# Varying a minibinder against ribosomal RNA large subunit methyltransferase H

The target was ribosomal RNA large subunit methyltransferase H from *Legionella pneumophila*.

Target sequence: MLKITIITLGNKMPDWVNSGVNEYAKRFHDGIQIKLIEIPLLRRNKSSDLARILEKESALTKDALPANARLIALDMLGKSFSSEELALKLTQLQQISSHLCFIIGGPEGLSNEILTLCDERWSLSKLTLPHPLVRIILLESLYRAWSIINNHPYHK

Starting binder sequence: SKEEEKKQKEARPLIKEFIKALEELAGPNIQEALKNFLEGLDANSKTSREMGKTLSELFIKEAEKKGKDAKPFKKFLDFLN

Modelled complex:
């Protein structure tokens, strides 16, 4: 049993975002357990101290980190994988850990403090994605890789 | 349903044009996860249509900002509406 925790900045998402997350999360049967943790995205005003906001969001993210998981930051400068490469990577990760934790930052990305804590840095896209879609695209990518591992028709 | 199959068949070439335009905007092979996600969109799913609309609107703005061809993104957005 592999446990995957996804920590993401951004709560109170529109219904279609929550539906998209559930659509992919429910497809992981008995082999993988998915848990989503949403960190509040603090409001940015013209008068806001962005550095203080980012510091508070990073502290909340740090408090949510599981104690014994392999930490994987989603970062535009991270390593990219094809579906087949990701399947191989997941197989390798299962051999060294029973718990993976993906961390998705807010619109400004992840702080250096959080990045330094992470064991790996992965990239889904060099283009800026709409923030609410990142969690869904991550889940789809993981499900596609999982289907390759299990020879399930989805990946075809 | 035959109606659902027809709609998905119509979506596939539009998604291919969308992906090609995205490769021109951002360069080849840097969008593997996004490309796979787009190829997997279900034109009959409300959730997939909302995701497709959101991506289309974003890439229209990015293409116009960079002086690139936005027509494939606009065409897909029109199909989803």
């Amino acid at each position: 049993m592999l446990k995957i925790t996804i920590i993401t900045l951004g709560n109170k998402m529109p219904d279609w975002v929550n539906s998209g997350v559930n659509e992919y999360a429910k497809r992981f049967h008995d082999g993988i357990q998915i848990k989503l943790i949403e960190i509040p995205l603090l409001r940015r005003n013209k008068s806001s101290d962005l550095a203080r906001i980012l510091e508070k969001e990073s502290a909340l993210t740090k408090d949510a980190l599981p104690a014994n998981a392999r930490l994987i930051a989603l970062d535009m400068l991270g390593k990219s994988f094809s579906s087949e490469e990701l399947a191989l990577k997941l197989t390798q990760l299962q051999q060294i850990s029973s718990h993976l934790c993906f961390i998705i930052g807010g619109p400004e990305g992840l702080s250096n403090e959080i990045l330094t804590l992470c064991d790996e840095r992965w990239s889904l896209s060099k283009l800026t994605l709409p923030h609410p879609l990142v969690r869904i695209i991550l889940l789809e990518s993981l499900y596609r890789a999982w289907s390759i591992i299990n020879n399930h028709p989805y990946h075809k | 349903s035959k109606e659902e199959e027809k709609k998905q068949k119509e979506a596939r070439p539009l998604i291919k044009e969308f992906i090609k335009a995205l490769e021109e905007l951002a360069g080849p092979n840097i969008q593997e996860a996004l490309k796979n996600f787009l190829e997997g969109l279900d034109a009959n799913s409300k959730t997939s249509r909302e995701m497709g609309k959101t991506l289309s609107e974003l890439f229209i703005k990015e293409a116009e900002k960079k002086g690139k061809d936005a027509k494939p993104f606009k065409k897909f957005l029109d199909f989803l509406n």

All structures and outcomes below were computed, not measured in the laboratory.

## Step 1: Q31→A

Binder residue Q31, in the loop before helix 2, rested against target S125. With alanine swapped in, the design ended up a weaker predicted binder. The variant could not be placed reliably on the target, so the cause was uncertain, though a methyl group may have been too short to replace glutamine. The starting design remained the reference, the design on which each new mutation was made and judged.

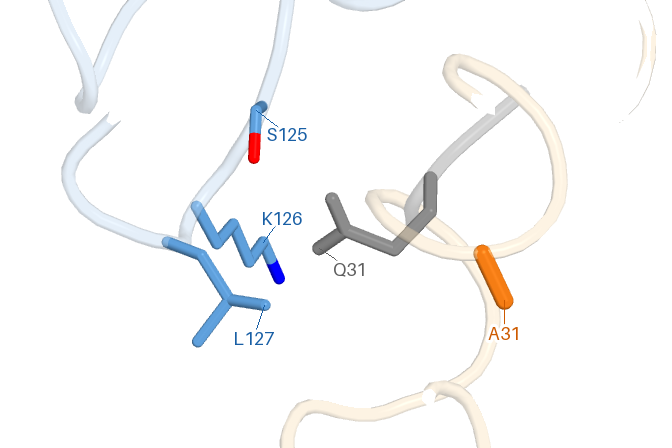
Q31→A laid onto the earlier pose, with the old side chain gray, the new one orange, and target S125, K126 and L127 blue. Here and below, any dashes link polar atoms that lie close in one sampled model; only those that persist from model to model count as bonds in the text.

## Step 2: E32→S

On the binder's helix 2, E32 lay against target S82. Assuming the binder acquired serine here, the complex was expected to be about as stable as before. Serine kept that contact and hydrogen-bonded to the backbone of target F81 and S82, suggesting that a small polar group could stand in for the acid. The reference kept E32.

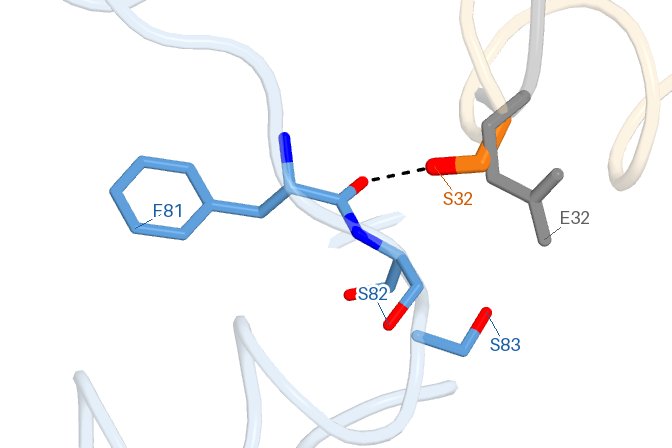
E32→S beside target F81, S82 and S83.

## Step 3: E32→R

The same glutamate, next to target S82, became arginine. With the reference as the baseline, E32→R lowered predicted affinity. No dependable arrangement of the complex emerged. Since neutral serine had been tolerated, arginine's length or positive charge was a likelier cause than loss of the acid. The mutation was dropped.

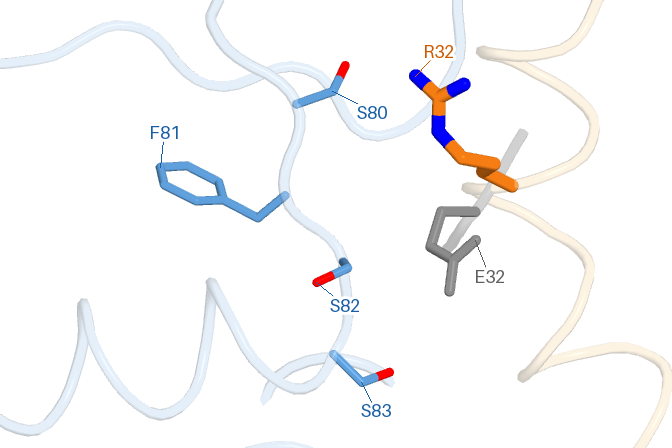
E32→R superimposed on the earlier pose, with target S80, F81, S82 and S83.

## Step 4: F37→R

Binder F37, on helix 2, packed against I137 and E140 in a target helix. When arginine was put in its place, modelled affinity fell. The new contacts could not be established, but a charged group was plausibly a poor substitute for an aromatic ring against nonpolar isoleucine. F37 stayed.

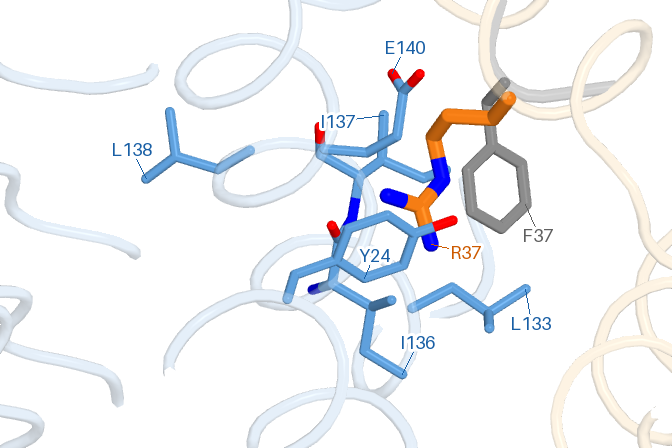
F37→R laid onto the earlier pose, with target residues including Y24, I137 and E140.

## Step 5: G40→Y

Farther along the binder's helix 2, G40 only grazed target R144. Adding tyrosine here was predicted to make binding weaker. The variant had no trustworthy bound structure to explain this, although a large ring may not have fitted where there had been no side chain. Glycine was retained.

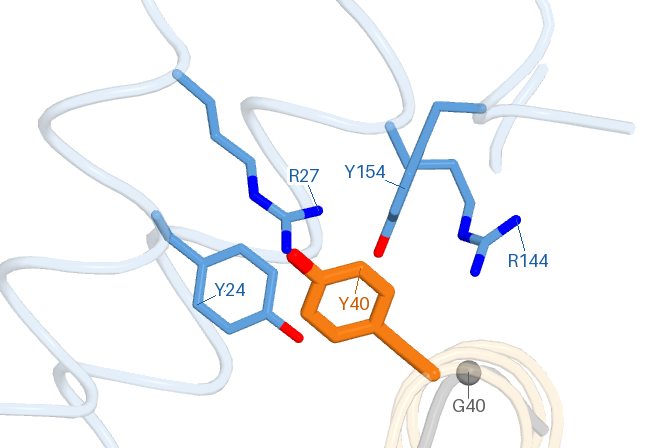
G40→Y superimposed on the earlier pose, with target Y24, R27, R144 and Y154.

## Step 6: I30→G

Binder I30, in the loop before helix 2, had no lasting contact with the target. The I30→G variant was predicted to bind far more tightly than the reference. Glycine merely brushed target S80, L124, S125 and K126, which hardly explained so large a gain. Removing the branched side chain may have let the loop bend more comfortably or approach more closely. This variant became the reference.

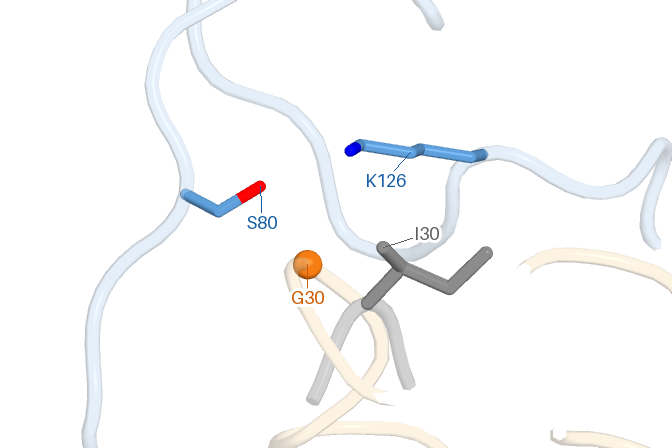
I30→G near target S80 and K126.

## Step 7: L22→G

L22, on the binder's helix 1, leaned on L127 in a target loop. Swapping in glycine left a far weaker predicted binder, with no reliable placement on the target. Unlike the glycine at position 30, this one removed a hydrophobic partner for the target, and its flexibility may also have loosened a helix. The reference kept L22.

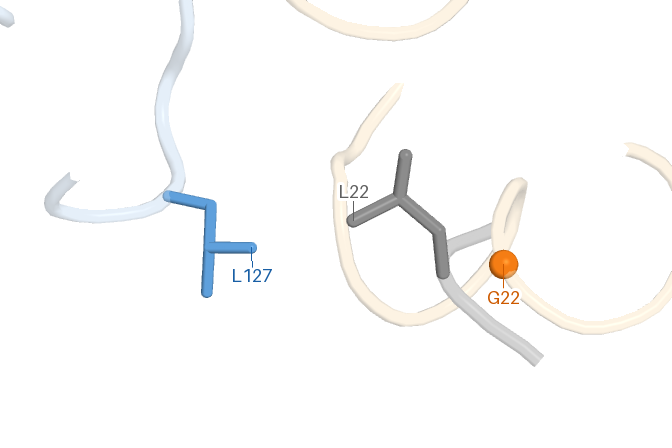
L22→G beside target L127.

## Step 8: E50→K

On helix 3, binder E50 lay against target W16. Assuming the binder took on lysine here, the complex was expected to be more stable. Lysine also rested on W16, and binder T47 gained a contact with target S19. Lysine's longer hydrocarbon stretch may have suited the indole ring, or removing the carboxylate may have been enough. E50→K joined I30→G in the reference.

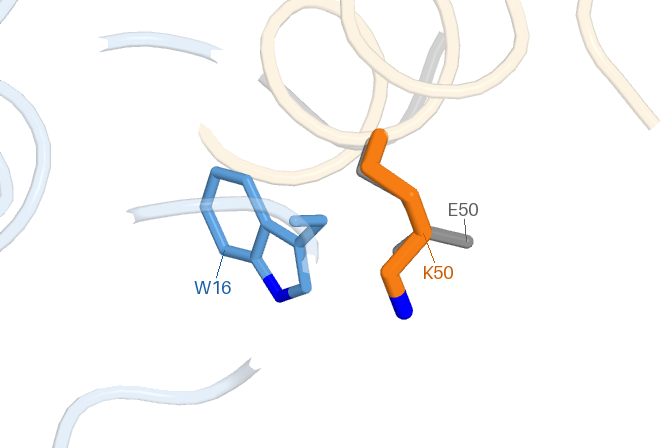
E50→K beside target W16.

## Step 9: F37→S

In the current reference, binder F37 touched target I136, I137 and E140. Against that baseline, F37→S sharply lowered computed affinity. Serine hydrogen-bonded to E140 but left both isoleucines, and among other shifts binder M51 lost target W16 and I136. Even with another new hydrogen bond, from binder Q31 to the backbone of target K126, polar contacts apparently could not repay the lost hydrophobic packing. The mutation was discarded.

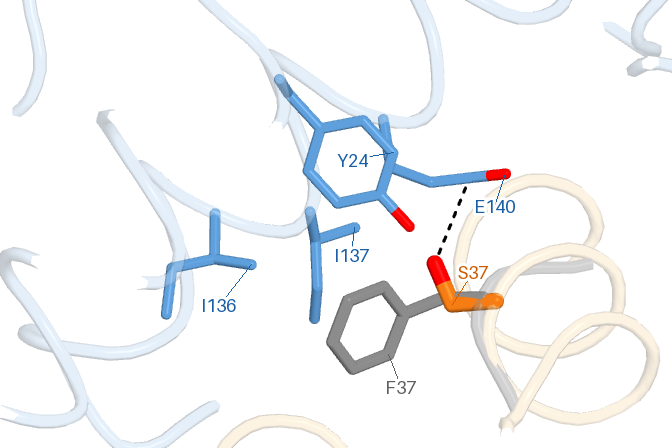
F37→S with target Y24, I136, I137 and E140.

## Step 10: A26→I

Binder A26, on helix 1, sat against target L127. When isoleucine was put there, predicted affinity fell. It still touched L127, but binder L55 lost its contact with target P130. The larger, branched side chain may have acted as a wedge where alanine had fitted snugly. A26 stayed in the reference.

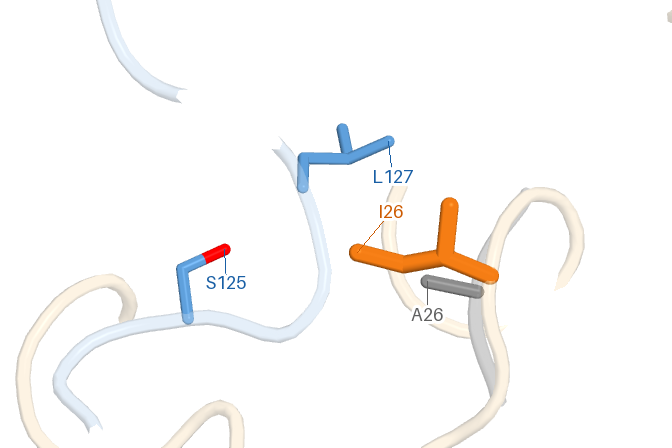
A26→I near target S125 and L127.

## Step 11: F37→R

Arginine again replaced the binder ring that covered target I136, I137 and E140, now with G30 and K50 present. Adding this mutation was expected to make binding much weaker. Arginine formed a salt bridge with E140 and a hydrogen bond to target Y24, yet gave up the isoleucines, while binder T47, L55 and L58 also lost contacts. As with serine, polar bonds seemed a poor trade for nonpolar coverage. The reference was unchanged.

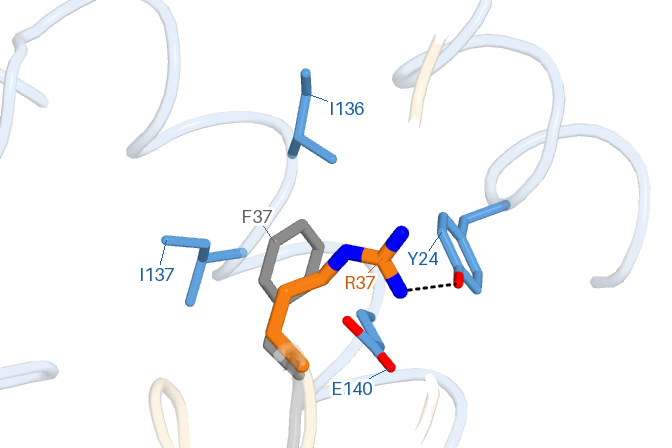
F37→R with target Y24, I136, I137 and E140.

## Step 12: T54→Y

T54, on the binder's helix 3, nestled against target P130 and L133. The T54→Y variant was computed to bind less tightly than the reference. Tyrosine kept both partners and reached target W16, but binder L58 came away from target L129. The ring's bulk probably disturbed neighbouring packing, and threonine was kept.

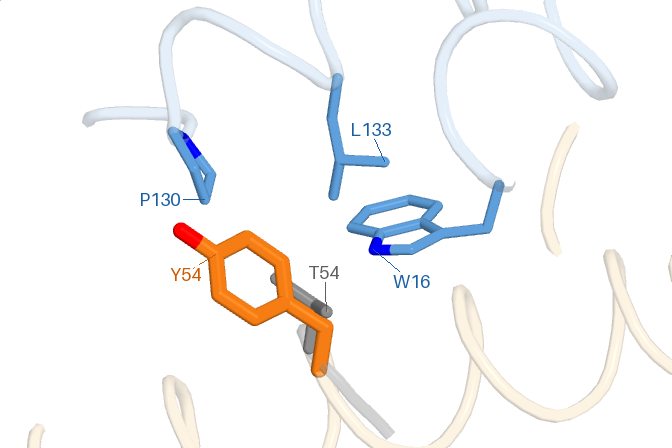
T54→Y among target W16, P130 and L133.

## Step 13: E32→P

Binder E32 touched target S82 from the beginning of helix 2. With proline swapped in, the design ended up a far weaker predicted binder. Proline lay against target S80 and F81 instead. Binder G30 gained a backbone hydrogen bond with target K126, but binder F37 lost target I136 and I137. The rigid ring may have tilted the helix and pulled F37 off its patch. This mutation was not kept.

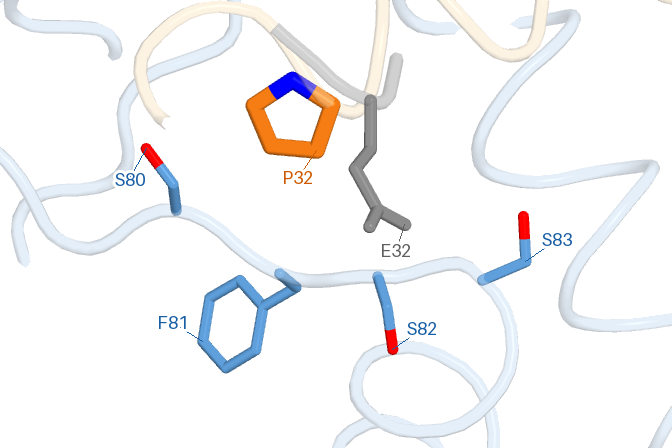
E32→P beside target S80, F81, S82 and S83.

## Step 14: L58→H

On helix 3, binder L58 contacted L129 and P130 in a target loop. Assuming the binder acquired histidine here, the modelled complex was more stable. Histidine retained P130, packed against target T128 and hydrogen-bonded to its backbone. Binder Q31 also reached target L127, and binder T54 reached target W16. The gain likely came from a ring that could both pack and satisfy a polar backbone group. L58→H entered the reference.

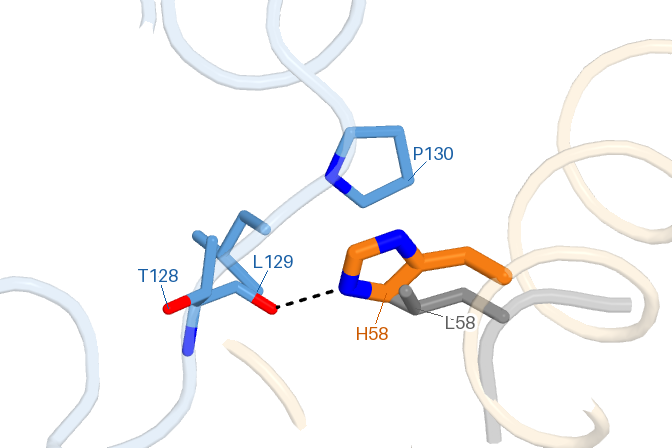
L58→H with target T128, L129 and P130.

## Step 15: A70→T

A70, on the binder's helix 4, made no persistent contact with the target. With the reference as the baseline, A70→T kept predicted affinity about level. Threonine likewise stayed clear of the target, which probably explained the indifference. It was not carried forward.

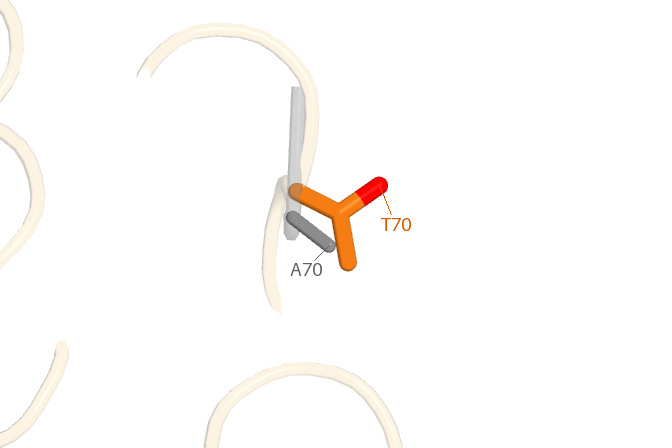
A70→T, with no target residue near enough to draw.

## Step 16: K50→V

Binder K50 rested on target W16. When valine was put in its place, computed affinity roughly held. Valine touched the same ring, which suggested that the gain in step 8 owed more to removing glutamate than to lysine's length or positive charge. The reference kept lysine.

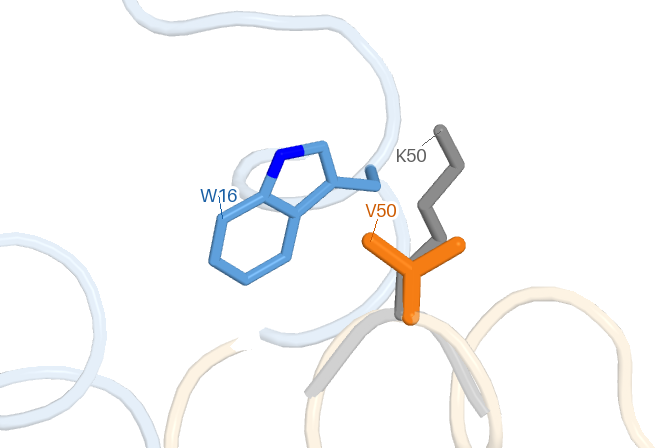
K50→V beside target W16.

## Step 17: M51→E

M51, on the binder's helix 3, lay among target W16, L133 and I136. Adding M51→E was expected to make little difference to binding. Glutamate kept the same partners, perhaps through its methylene groups, although the contacts did not explain why a charge was tolerated in such nonpolar company. Methionine stayed.

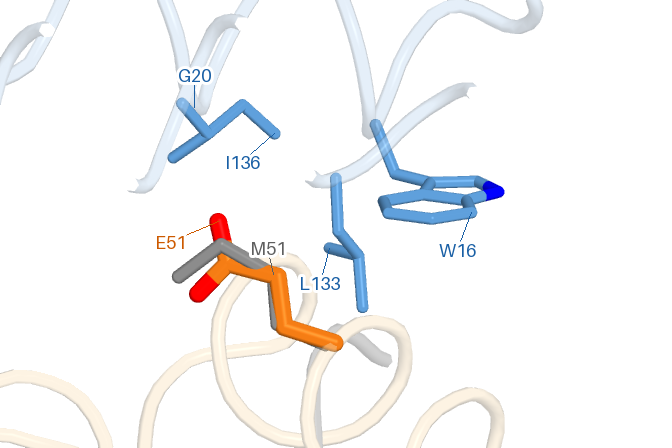
M51→E with target W16, G20, L133 and I136.

## Step 18: T54→V

Binder T54 now touched target W16, P130 and L133. The T54→V variant was predicted to bind about as tightly as the reference. Valine, nearly the same shape as threonine, preserved those contacts. Together with the tyrosine result, this suggested that size mattered more here than a hydroxyl group. T54 was retained.

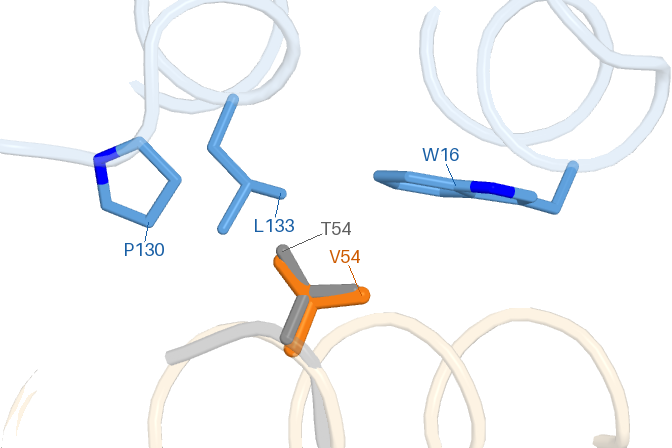
T54→V among target W16, P130 and L133.

## Step 19: L25→W

Binder L25, on helix 1, only skimmed target L127. With tryptophan swapped in, predicted binding ended up much like that of the reference. The indole made fuller contact with L127, but may have added little because binder L22, A26 and F59 already surrounded that leucine. The mutation was not adopted.

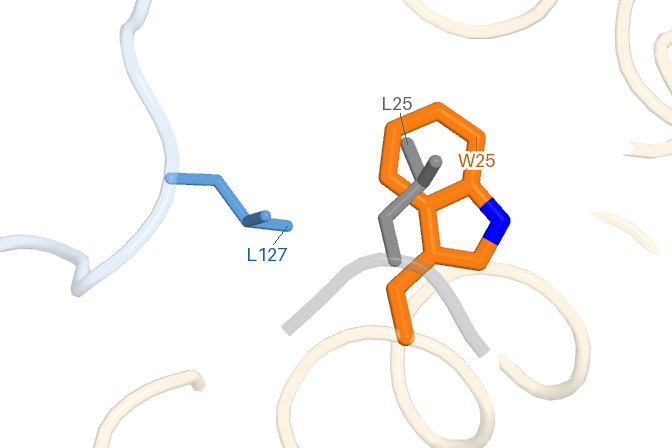
L25→W beside target L127.

## What the target wanted from a binder

The best design of the series carried I30→G + E50→K + L58→H, and its predicted binding was far better than that of the start.

Final binder sequence: SKEEEKKQKEARPLIKEFIKALEELAGPNGQEALKNFLEGLDANSKTSRKMGKTLSEHFIKEAEKKGKDAKPFKKFLDFLN

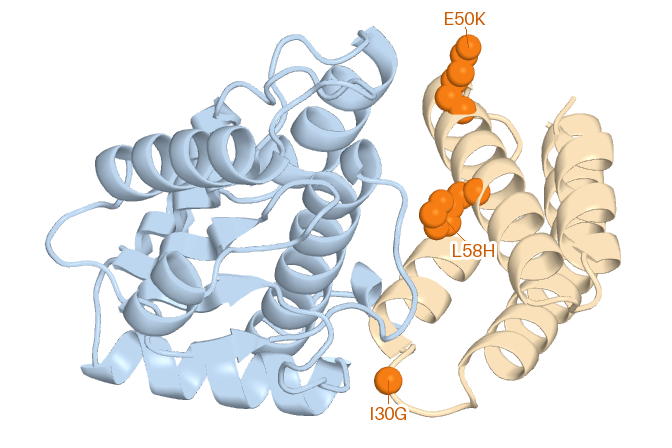
The whole final complex, with the target pale blue, the binder pale orange, and the side chains that differ from the start as orange spheres.

The predictions favored hydrophobic coverage of two target regions. Around the loop holding target L127, binder L22, A26 and F59 supplied the packing, with leucine preferred to glycine at 22 and alanine to isoleucine at 26. On the target's helices, binder F37 covered Y24, I136, I137 and E140, and neither polar replacement matched its ring. Binder M51, T54 and L55 extended that surface over target L133, with a compact side chain preferred at 54.

Around this core, the predictions favored glycine at binder position 30 and glutamine at 31, which hydrogen-bonded to target S125 in the final design. Glutamate or serine suited position 32, lysine or valine suited 50, and histidine at 58 paired with the backbone of target T128.

They disfavored arginine or proline at binder position 32, glutamate at 50, and extra bulk at 26, 40 or 54. Above all, they favored new hydrogen bonds only when the main hydrophobic packing survived alongside them.